This thread concerns a carboxypeptidase-like regulatory domain-containing protein from unclassified Bacteroides, and an 83-residue minibinder designed against it.

Target sequence: MKTIILSLTLALSMSFSLNASNKTSNEKKSAMKETAAIESVENAEAVFTLNGTVYDPNENEALSGACIEIDGKKYYSDLSGNFNIPSLRKGKYTVSVNFISYQSQTVEVDLSKNETIEIAIRQL
Starting binder: SDDERFREFFEILDMHLEEGNPPEALEALVNFIGELNIEEVKKDPALRSFLRHYLRGFKNLYQAAGVESEYFRYVEKLLKILD

Computed backbone of the complex, before any changes:
Amino acid sequence: MKTIILSLTLALSMSFSLNASNKTSNEKKSAMKETAAIESVENAEAVFTLNGTVYDPNENEALSGACIEIDGKKYYSDLSGNFNIPSLRKGKYTVSVNFISYQSQTVEVDLSKNETIEIAIRQL
Amino acid sequence: SDDERFREFFEILDMHLEEGNPPEALEALVNFIGELNIEEVKKDPALRSFLRHYLRGFKNLYQAAGVESEYFRYVEKLLKILD
């Protein structure tokens, strides 16, 4: 009883954002689709891939199943700690990374070509 | 494929954690492990690392919160086997 409530509080304090950024990302995504259709008439449509790894720098170990959230969508690192996010338009993105019992991490990426990033997260 | 199977599991786990249900997330992990052959897992470094991180993650979460889980003995047993 008390223990379940305490665990829920700790999970929420891990900064799984329930705030406007997730909803803002969803609304931006809808608006971006409409804007993208208009802009594709003016510009050559280019899309890029964001690759990366999620790892624990203290243990020097890759983390599989880490949740990567970008542009309102969720992706998960594979068994080698790698993630691949295709079909991203040029632009600035906020990338959020979460894993159980690890500190949440956010990274900003200004995407103008295919990119590879490494995201370190630390245990709570 | 193995990648797709793990992705589906990650999505289920994330759903429970996002909904604020860590005990249900741990149960999902335990059930997923029960579908595996533990002797084959021991021989696969990537699978061992994957399971060790999740098992330690839940153990640490519950220990830090002072929470006891009916799965605690099982988690500790598995961590010992996977070391």

The structures here are computed models, and each effect on binding is likewise a computational call, based on how a structure prediction model scored the interface; nothing was measured.

## Step 1: phenylalanine 50 to glutamine

Phe50 sat on the binder's helix 4, where its ring packed against the target's Leu79. The substitution put a polar amide there. Regarding the target, the glutamine variant was predicted to be a far worse binder than the starting design, which stayed the best design so far. The model no longer placed the binder with confidence, so there were no new contacts to read. The likely reason is that a polar side chain is a poor partner for a greasy leucine.

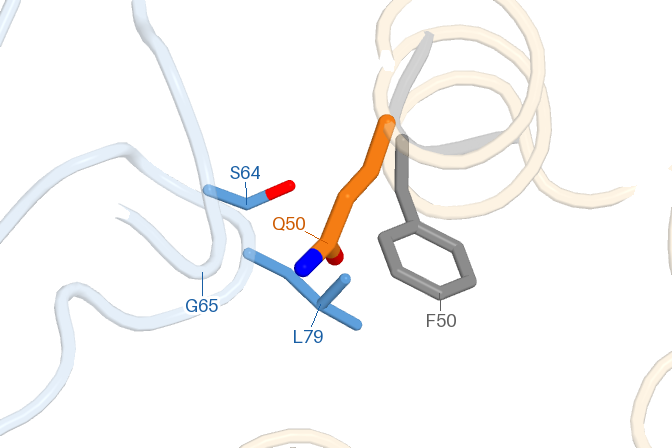
Close-up of phenylalanine 50 (gray) to glutamine (orange), laid onto the earlier design's pose, with the target's Ser64, Gly65 and Leu79 in blue. Dashes in these pictures mark polar contacts in a single prediction; some don't hold up in repeat predictions, and the text doesn't count them.

## Step 2: phenylalanine 6 to proline

Phe6, on helix 1, also packed against the target's Leu79, from the other helix. With proline introduced, the predicted verdict for binding was severe impairment, and the starting design was kept. Confidence in the docked arrangement was lost again. Proline is smaller and has no aromatic ring, so it probably could not cover the leucine as phenylalanine did.

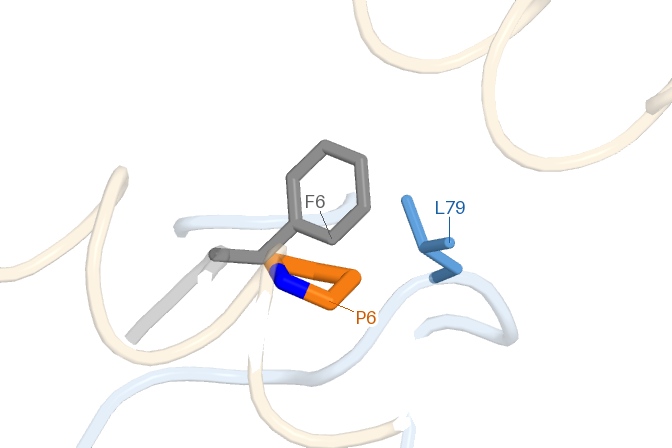
Close-up of phenylalanine 6 to proline, laid onto the earlier design's pose, with the target's Leu79.

## Step 3: tyrosine 54 to serine

Tyr54, on helix 4, did two jobs: its side chain hydrogen-bonded to the backbone of the target's Gly65, and its ring packed against the target's Phe99 and Ile100. Serine keeps a hydroxyl but loses the ring. The model suggested that this left affinity for the target far lower than before, so Tyr54 stayed. No reliable pose came back. Serine is probably too small to fill the space against Phe99 and Ile100.

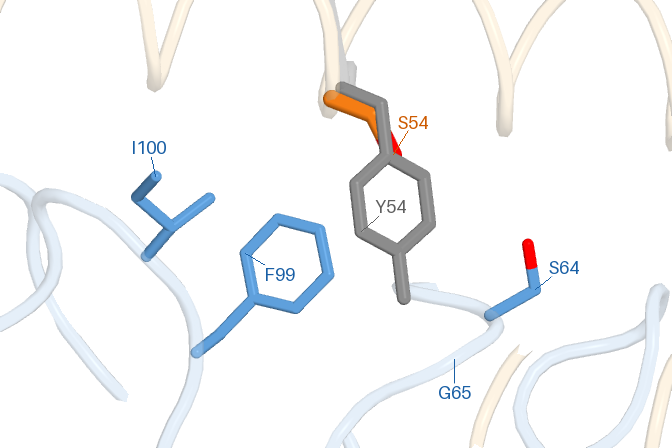
Close-up of tyrosine 54 to serine, with the target's Ser64, Gly65, Phe99 and Ile100.

## Step 4: glycine 57 to asparagine, with alanine 65 to phenylalanine

Both residues were on helix 4. Gly57 made a hydrogen bond to the target's Ser101 through its own backbone, while Ala65 had no steady contact with the target. Predicted binding by the double variant trailed that of the best design so far by a wide margin, and neither substitution was carried forward. The model could not settle on an interface. Asparagine's added bulk may have crowded the spot where the glycine backbone met the target, but the two changes were never tested apart.

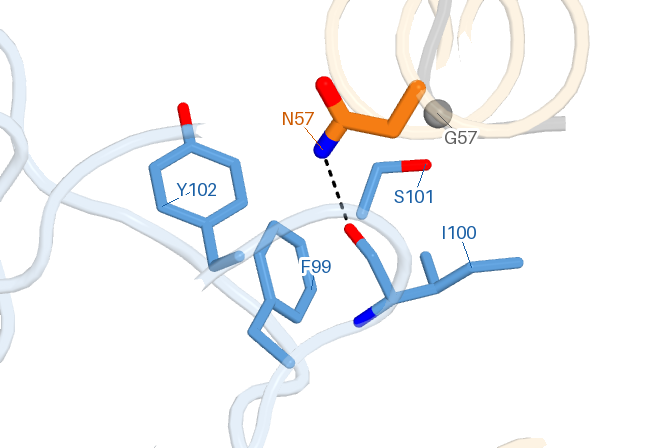
Close-up of glycine 57 to asparagine, with the target's Phe99, Ile100, Ser101 and Tyr102.

## Step 5: glutamate 11 to proline

Glu11, on helix 1, packed against the target's Tyr76. Regarding the target, the proline variant was predicted to be a much worse binder than the best design so far, which remained the starting sequence. Its pose was not trustworthy. Proline fits badly inside a helix, so the substitution may have disturbed helix 1 itself as well as removing a long side chain from beside Tyr76.

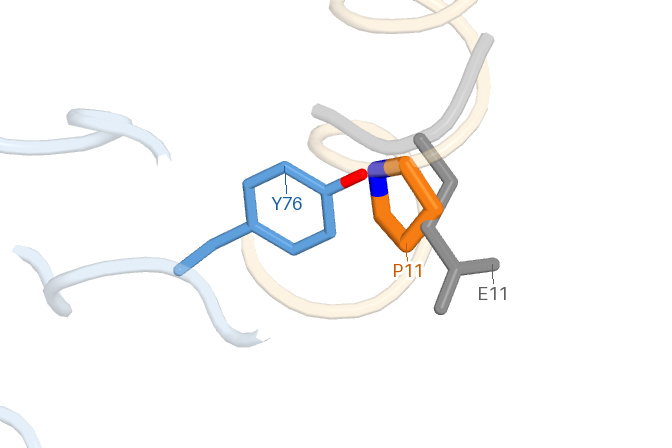
Close-up of glutamate 11 to proline, laid onto the earlier design's pose, with the target's Tyr76.

## Step 6: alanine 46 to glutamate, with phenylalanine 58 to tyrosine

These two were on helix 4. Ala46 lay near the target's Leu79 with only marginal contact, and Phe58 packed against the target's Ile100. With both substitutions introduced, the predicted verdict was a large impairment, and the best design so far was unchanged. No dependable contacts emerged. Tyrosine's extra hydroxyl may sit poorly against a greasy isoleucine, though the pair leaves open which change did the harm.

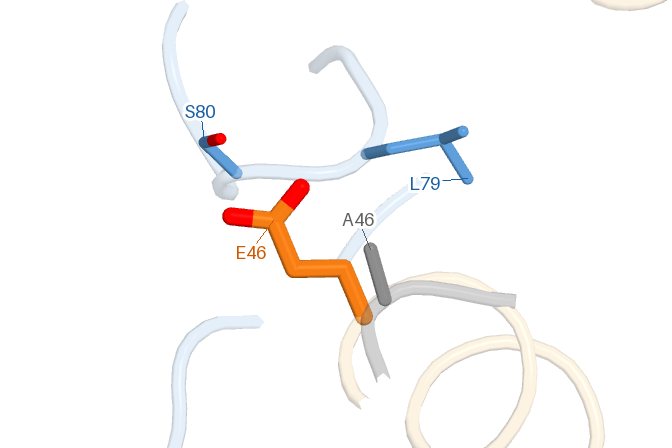
Close-up of alanine 46 to glutamate, laid onto the earlier design's pose, with the target's Leu79 and Ser80.

## Step 7: phenylalanine 6 to tyrosine, with tyrosine 54 to proline

Here the helix 1 residue that packed on the target's Leu79 gained a hydroxyl, while Tyr54 on helix 4, with its hydrogen bond to Gly65 and its packing on Phe99 and Ile100, became proline. The model suggested that the pair left affinity far lower than before, and both original residues were kept. The binder's placement became uncertain. Proline cannot replace tyrosine's ring or its hydroxyl, which may account for much of the loss; the share due to Tyr6 is unknown.

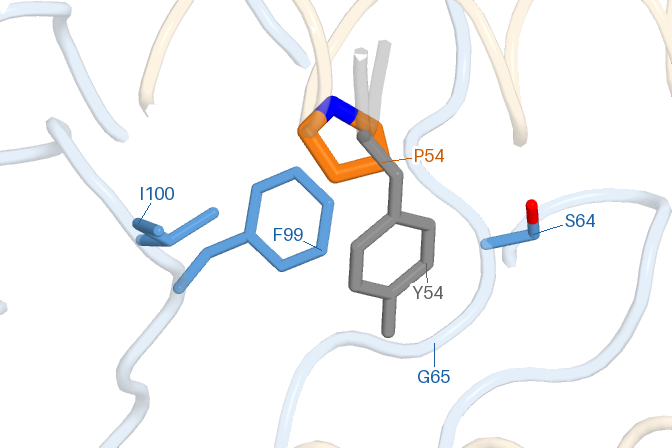
Close-up of tyrosine 54 to proline, with the target's Ser64, Gly65, Phe99 and Ile100.

## Step 8: phenylalanine 6 to glutamine, with valine 67 to isoleucine

Phe6 still packed on the target's Leu79 from helix 1. Val67, in a loop of the binder, had no steady contact with the target. Predicted binding by this variant fell far short of that of the best design so far, so the starting sequence stood. Again no firm pose resulted. A polar glutamine facing Leu79 is the more obvious suspect, but valine 67 to isoleucine was not tested alone.

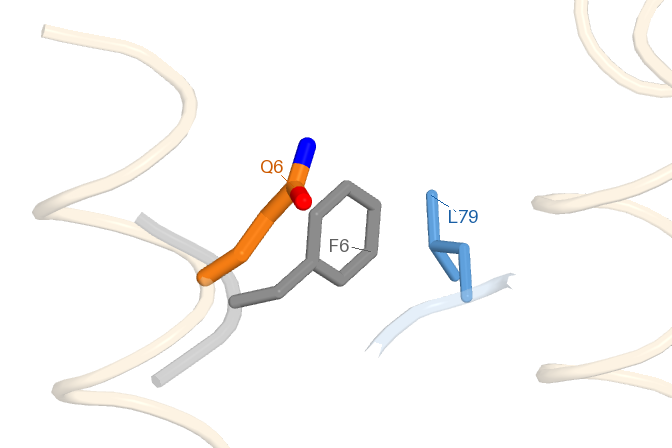
Close-up of phenylalanine 6 to glutamine, laid onto the earlier design's pose, with the target's Leu79.

## Step 9: phenylalanine 6 to methionine, with glycine 20 to serine

Methionine keeps position 6 greasy but gives up the flat ring. Gly20, in a binder loop, came close to the target's Leu8 without making much of a contact. Regarding the target, the double variant was predicted to be a far worse binder than the best design so far, and it was set aside. This time there were contacts to read: Met6 still packed on Leu79, and the binder's Ala46 joined it, but Leu47 let go of that leucine, Ser20 touched nothing steadily, and the whole pose shifted. Losing the aromatic ring may have mattered, yet the contacts alone don't explain so large a drop.

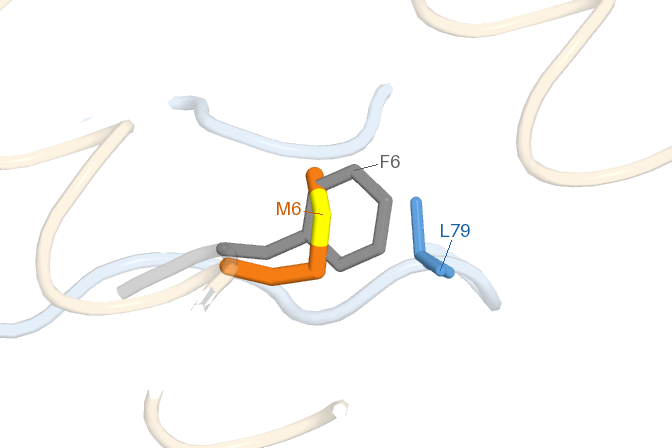
Close-up of phenylalanine 6 to methionine, the old binder laid onto the new pose, with the target's Leu79.

## Step 10: glutamate 11 to arginine

Glu11 on helix 1 packed against the target's Tyr76, and this substitution reversed its charge. With arginine introduced, the predicted verdict for binding was improvement, and Arg11 was carried forward in the new best design so far. Arg11 still packed on Tyr76. The pose shifted, and the binder's Arg56 gained a hydrogen bond to the target's Tyr102. One plausible reason is that a positive charge sits more comfortably than a negative one against an aromatic ring.

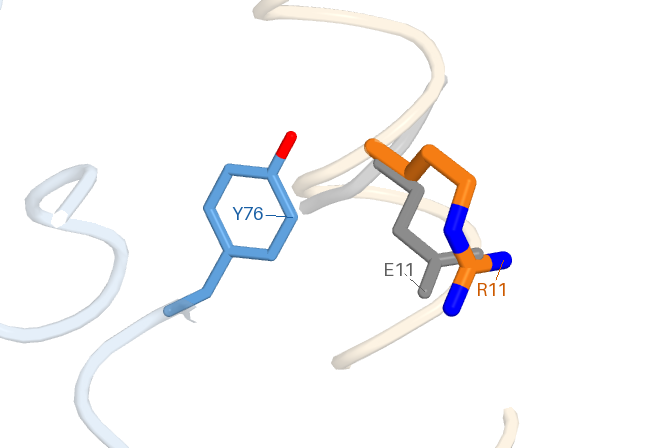
Close-up of glutamate 11 to arginine, with the target's Tyr76.

## Step 11: phenylalanine 50 to tryptophan

Phe50 on helix 4, packed on the target's Leu79, was exchanged for a larger aromatic. The model suggested that this left affinity far lower than before, so the design with Arg11 was retained. Trp50 packed on both Ser64 and Leu79, and elsewhere the binder's Ser49 hydrogen-bonded to Glu61 and its Leu61 packed on Ile100. Contacts were gained, then, and they don't explain the result; the shifted pose hints that tryptophan was too big for the space.

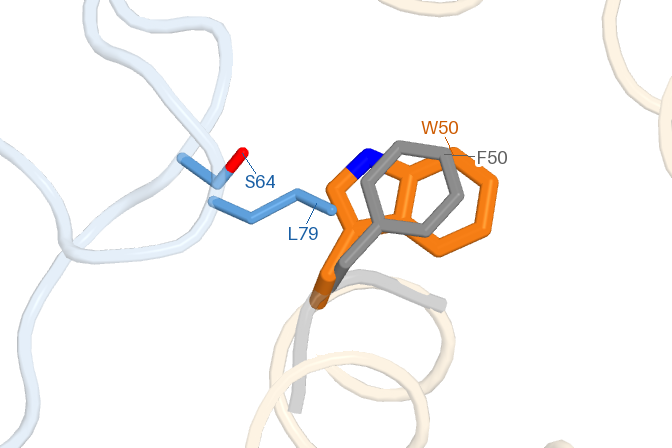
Close-up of phenylalanine 50 to tryptophan, with the target's Ser64 and Leu79.

## Step 12: phenylalanine 10 to glutamine, with serine 49 to aspartate

Phe10, on helix 1, packed against the target's Ser64, Gly65 and Tyr76. Ser49, on helix 4, lay at the edge of contact with Glu61 and Ala62. Predicted binding by the double variant trailed that of the best design so far by a large margin, and neither change was kept. The model gave no secure pose. Glutamine lacks the ring that faced Tyr76, and aspartate brings a negative charge near the target's negative Glu61; either could have hurt, and the step can't separate them.

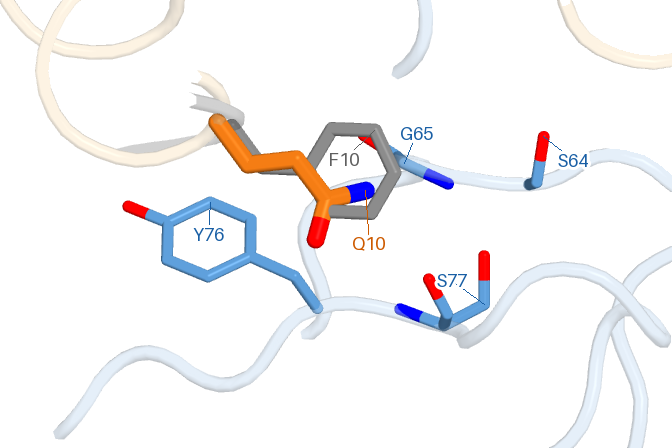
Close-up of phenylalanine 10 to glutamine, laid onto the earlier design's pose, with the target's Ser64, Gly65, Tyr76 and Ser77.

## Step 13: phenylalanine 50 to valine

Valine kept position 50 on helix 4 greasy but made it much smaller than the phenylalanine that packed on Leu79. Regarding the target, this variant was predicted to be a far worse binder than the best design so far, which did not change. Val50 packed on Ser64 and no longer on Leu79. The binder also lost Arg52's salt bridge with Glu61, Tyr54's packing on Gly65 and Arg56's hydrogen bond to Tyr102. Valine was probably too short to reach Leu79.

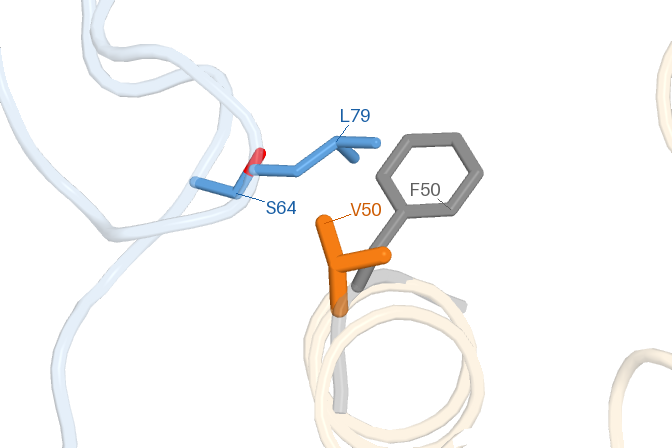
Close-up of phenylalanine 50 to valine, with the target's Ser64 and Leu79.

## Step 14: phenylalanine 10 to tyrosine, with alanine 46 to lysine

Phe10 on helix 1 packed on the target's Ser64, Gly65 and Tyr76; Ala46 on helix 4 merely skirted Leu79. With both substitutions introduced, the predicted verdict was improvement, and both were carried forward alongside Arg11. Tyr10 kept all of Phe10's packing. Lys46 packed on Leu79 and hydrogen-bonded to Ser80, and Ser49 gained a hydrogen bond to Glu61, while Tyr54 lost its packing on Gly65. Lysine's long, flexible chain with a polar end suits a leucine beside a serine, but the gain belongs to the pair.

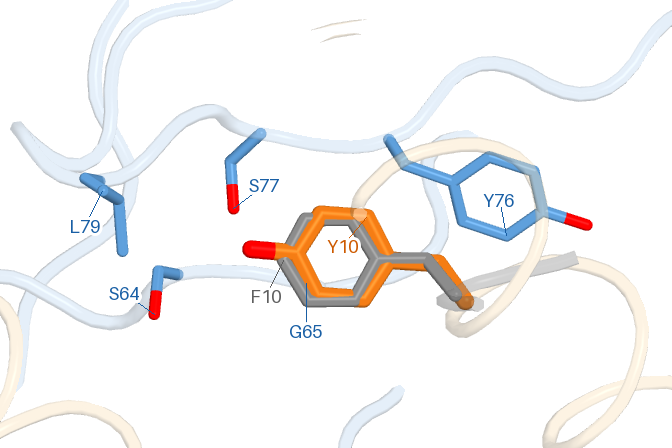
Close-up of phenylalanine 10 to tyrosine, with the target's Ser64, Gly65, Tyr76, Ser77 and Leu79.

## Step 15: phenylalanine 50 to methionine

Phe50, still packed on the target's Leu79 from helix 4, was replaced by a long, flexible, greasy side chain. The model suggested that this left affinity about where it was, so the best design so far kept its phenylalanine. Met50 packed on Ser64 and Leu79, but Leu47's packing on Leu79, Arg52's salt bridge with Glu61 and Tyr54's packing on Ile100 were lost. Methionine is probably long and greasy enough to hold Leu79, offsetting those losses.

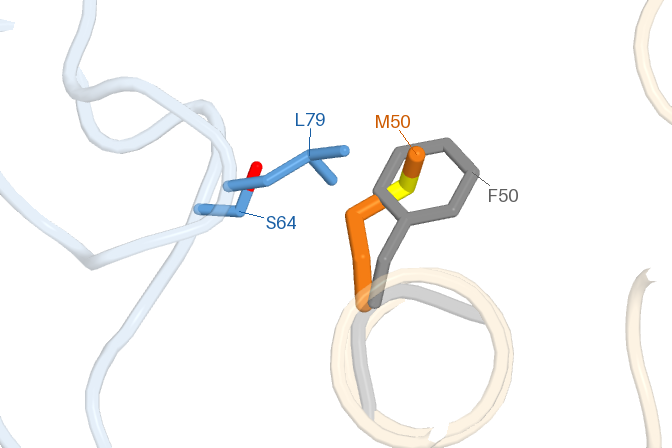
Close-up of phenylalanine 50 to methionine, with the target's Ser64 and Leu79.

## Step 16: arginine 52 to histidine

Arg52, on helix 4, formed salt bridges with the target's Glu59 and Glu61. Predicted binding by the histidine variant trailed that of the best design so far, and arginine stayed. His52 made no steady contact with the target, and the pose shifted. Histidine is shorter and mostly uncharged at neutral pH, so it likely could not replace arginine between two glutamates.

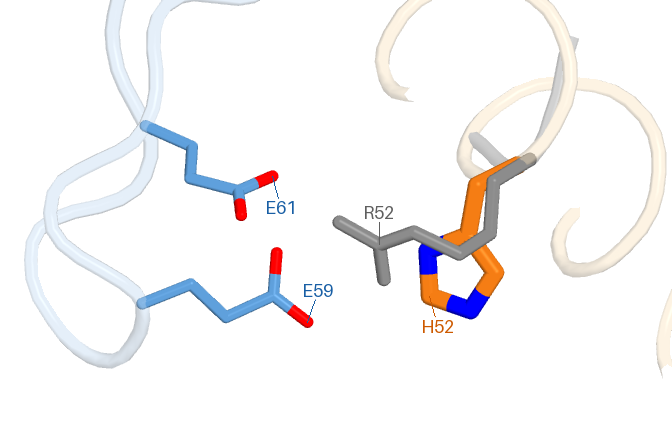
Close-up of arginine 52 to histidine, with the target's Glu59 and Glu61.

## Where it ended up

The overall best was the design from step 14, carrying Tyr10, Arg11 and Lys46, and it was predicted to bind far better than the starting design.

Final binder: SDDERFREFYRILDMHLEEGNPPEALEALVNFIGELNIEEVKKDPKLRSFLRHYLRGFKNLYQAAGVESEYFRYVEKLLKILD

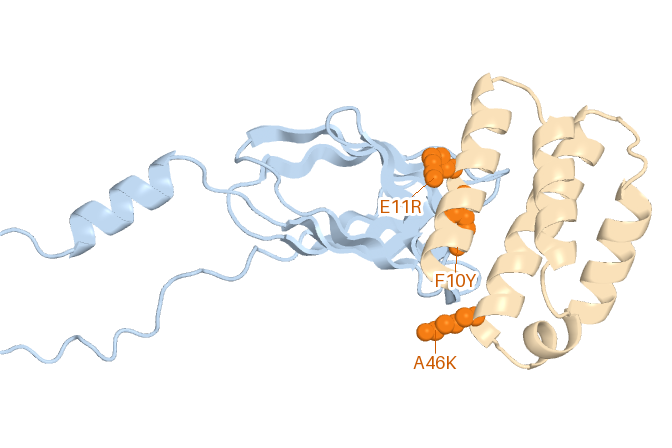
The whole final complex, with the target in pale blue, the binder in pale orange and the side chains that differ from the start as orange spheres.

## What this target wants from a binder

The predictions favor a greasy patch over the target's Leu79, built from both helices. Position 50 needs a long hydrophobic side chain: phenylalanine and methionine did about equally well, while glutamine, valine and tryptophan were all far worse. Position 6 looks best as phenylalanine, since every replacement tried did badly, though only proline was tested alone. At position 46, lysine came with a gain and glutamate with a loss, each time alongside another change.

Around the target's Tyr76, an aromatic at position 10 and arginine at position 11 are favored; avoid proline at 11. Tyrosine at 54 appears to matter for Gly65, Phe99 and Ile100, and serine there was far worse. Glycine at 57 and phenylalanine at 58 are sensible to keep, but their replacements were only tested in pairs.

Charge should complement the target: arginine at 52 for Glu59 and Glu61, and, though never varied here, Arg56 for Glu59 and the acidic Asp14 and Glu18 for Lys74. Above all, avoid polar or undersized side chains against Leu79, and don't assume that more contacts mean better predicted binding.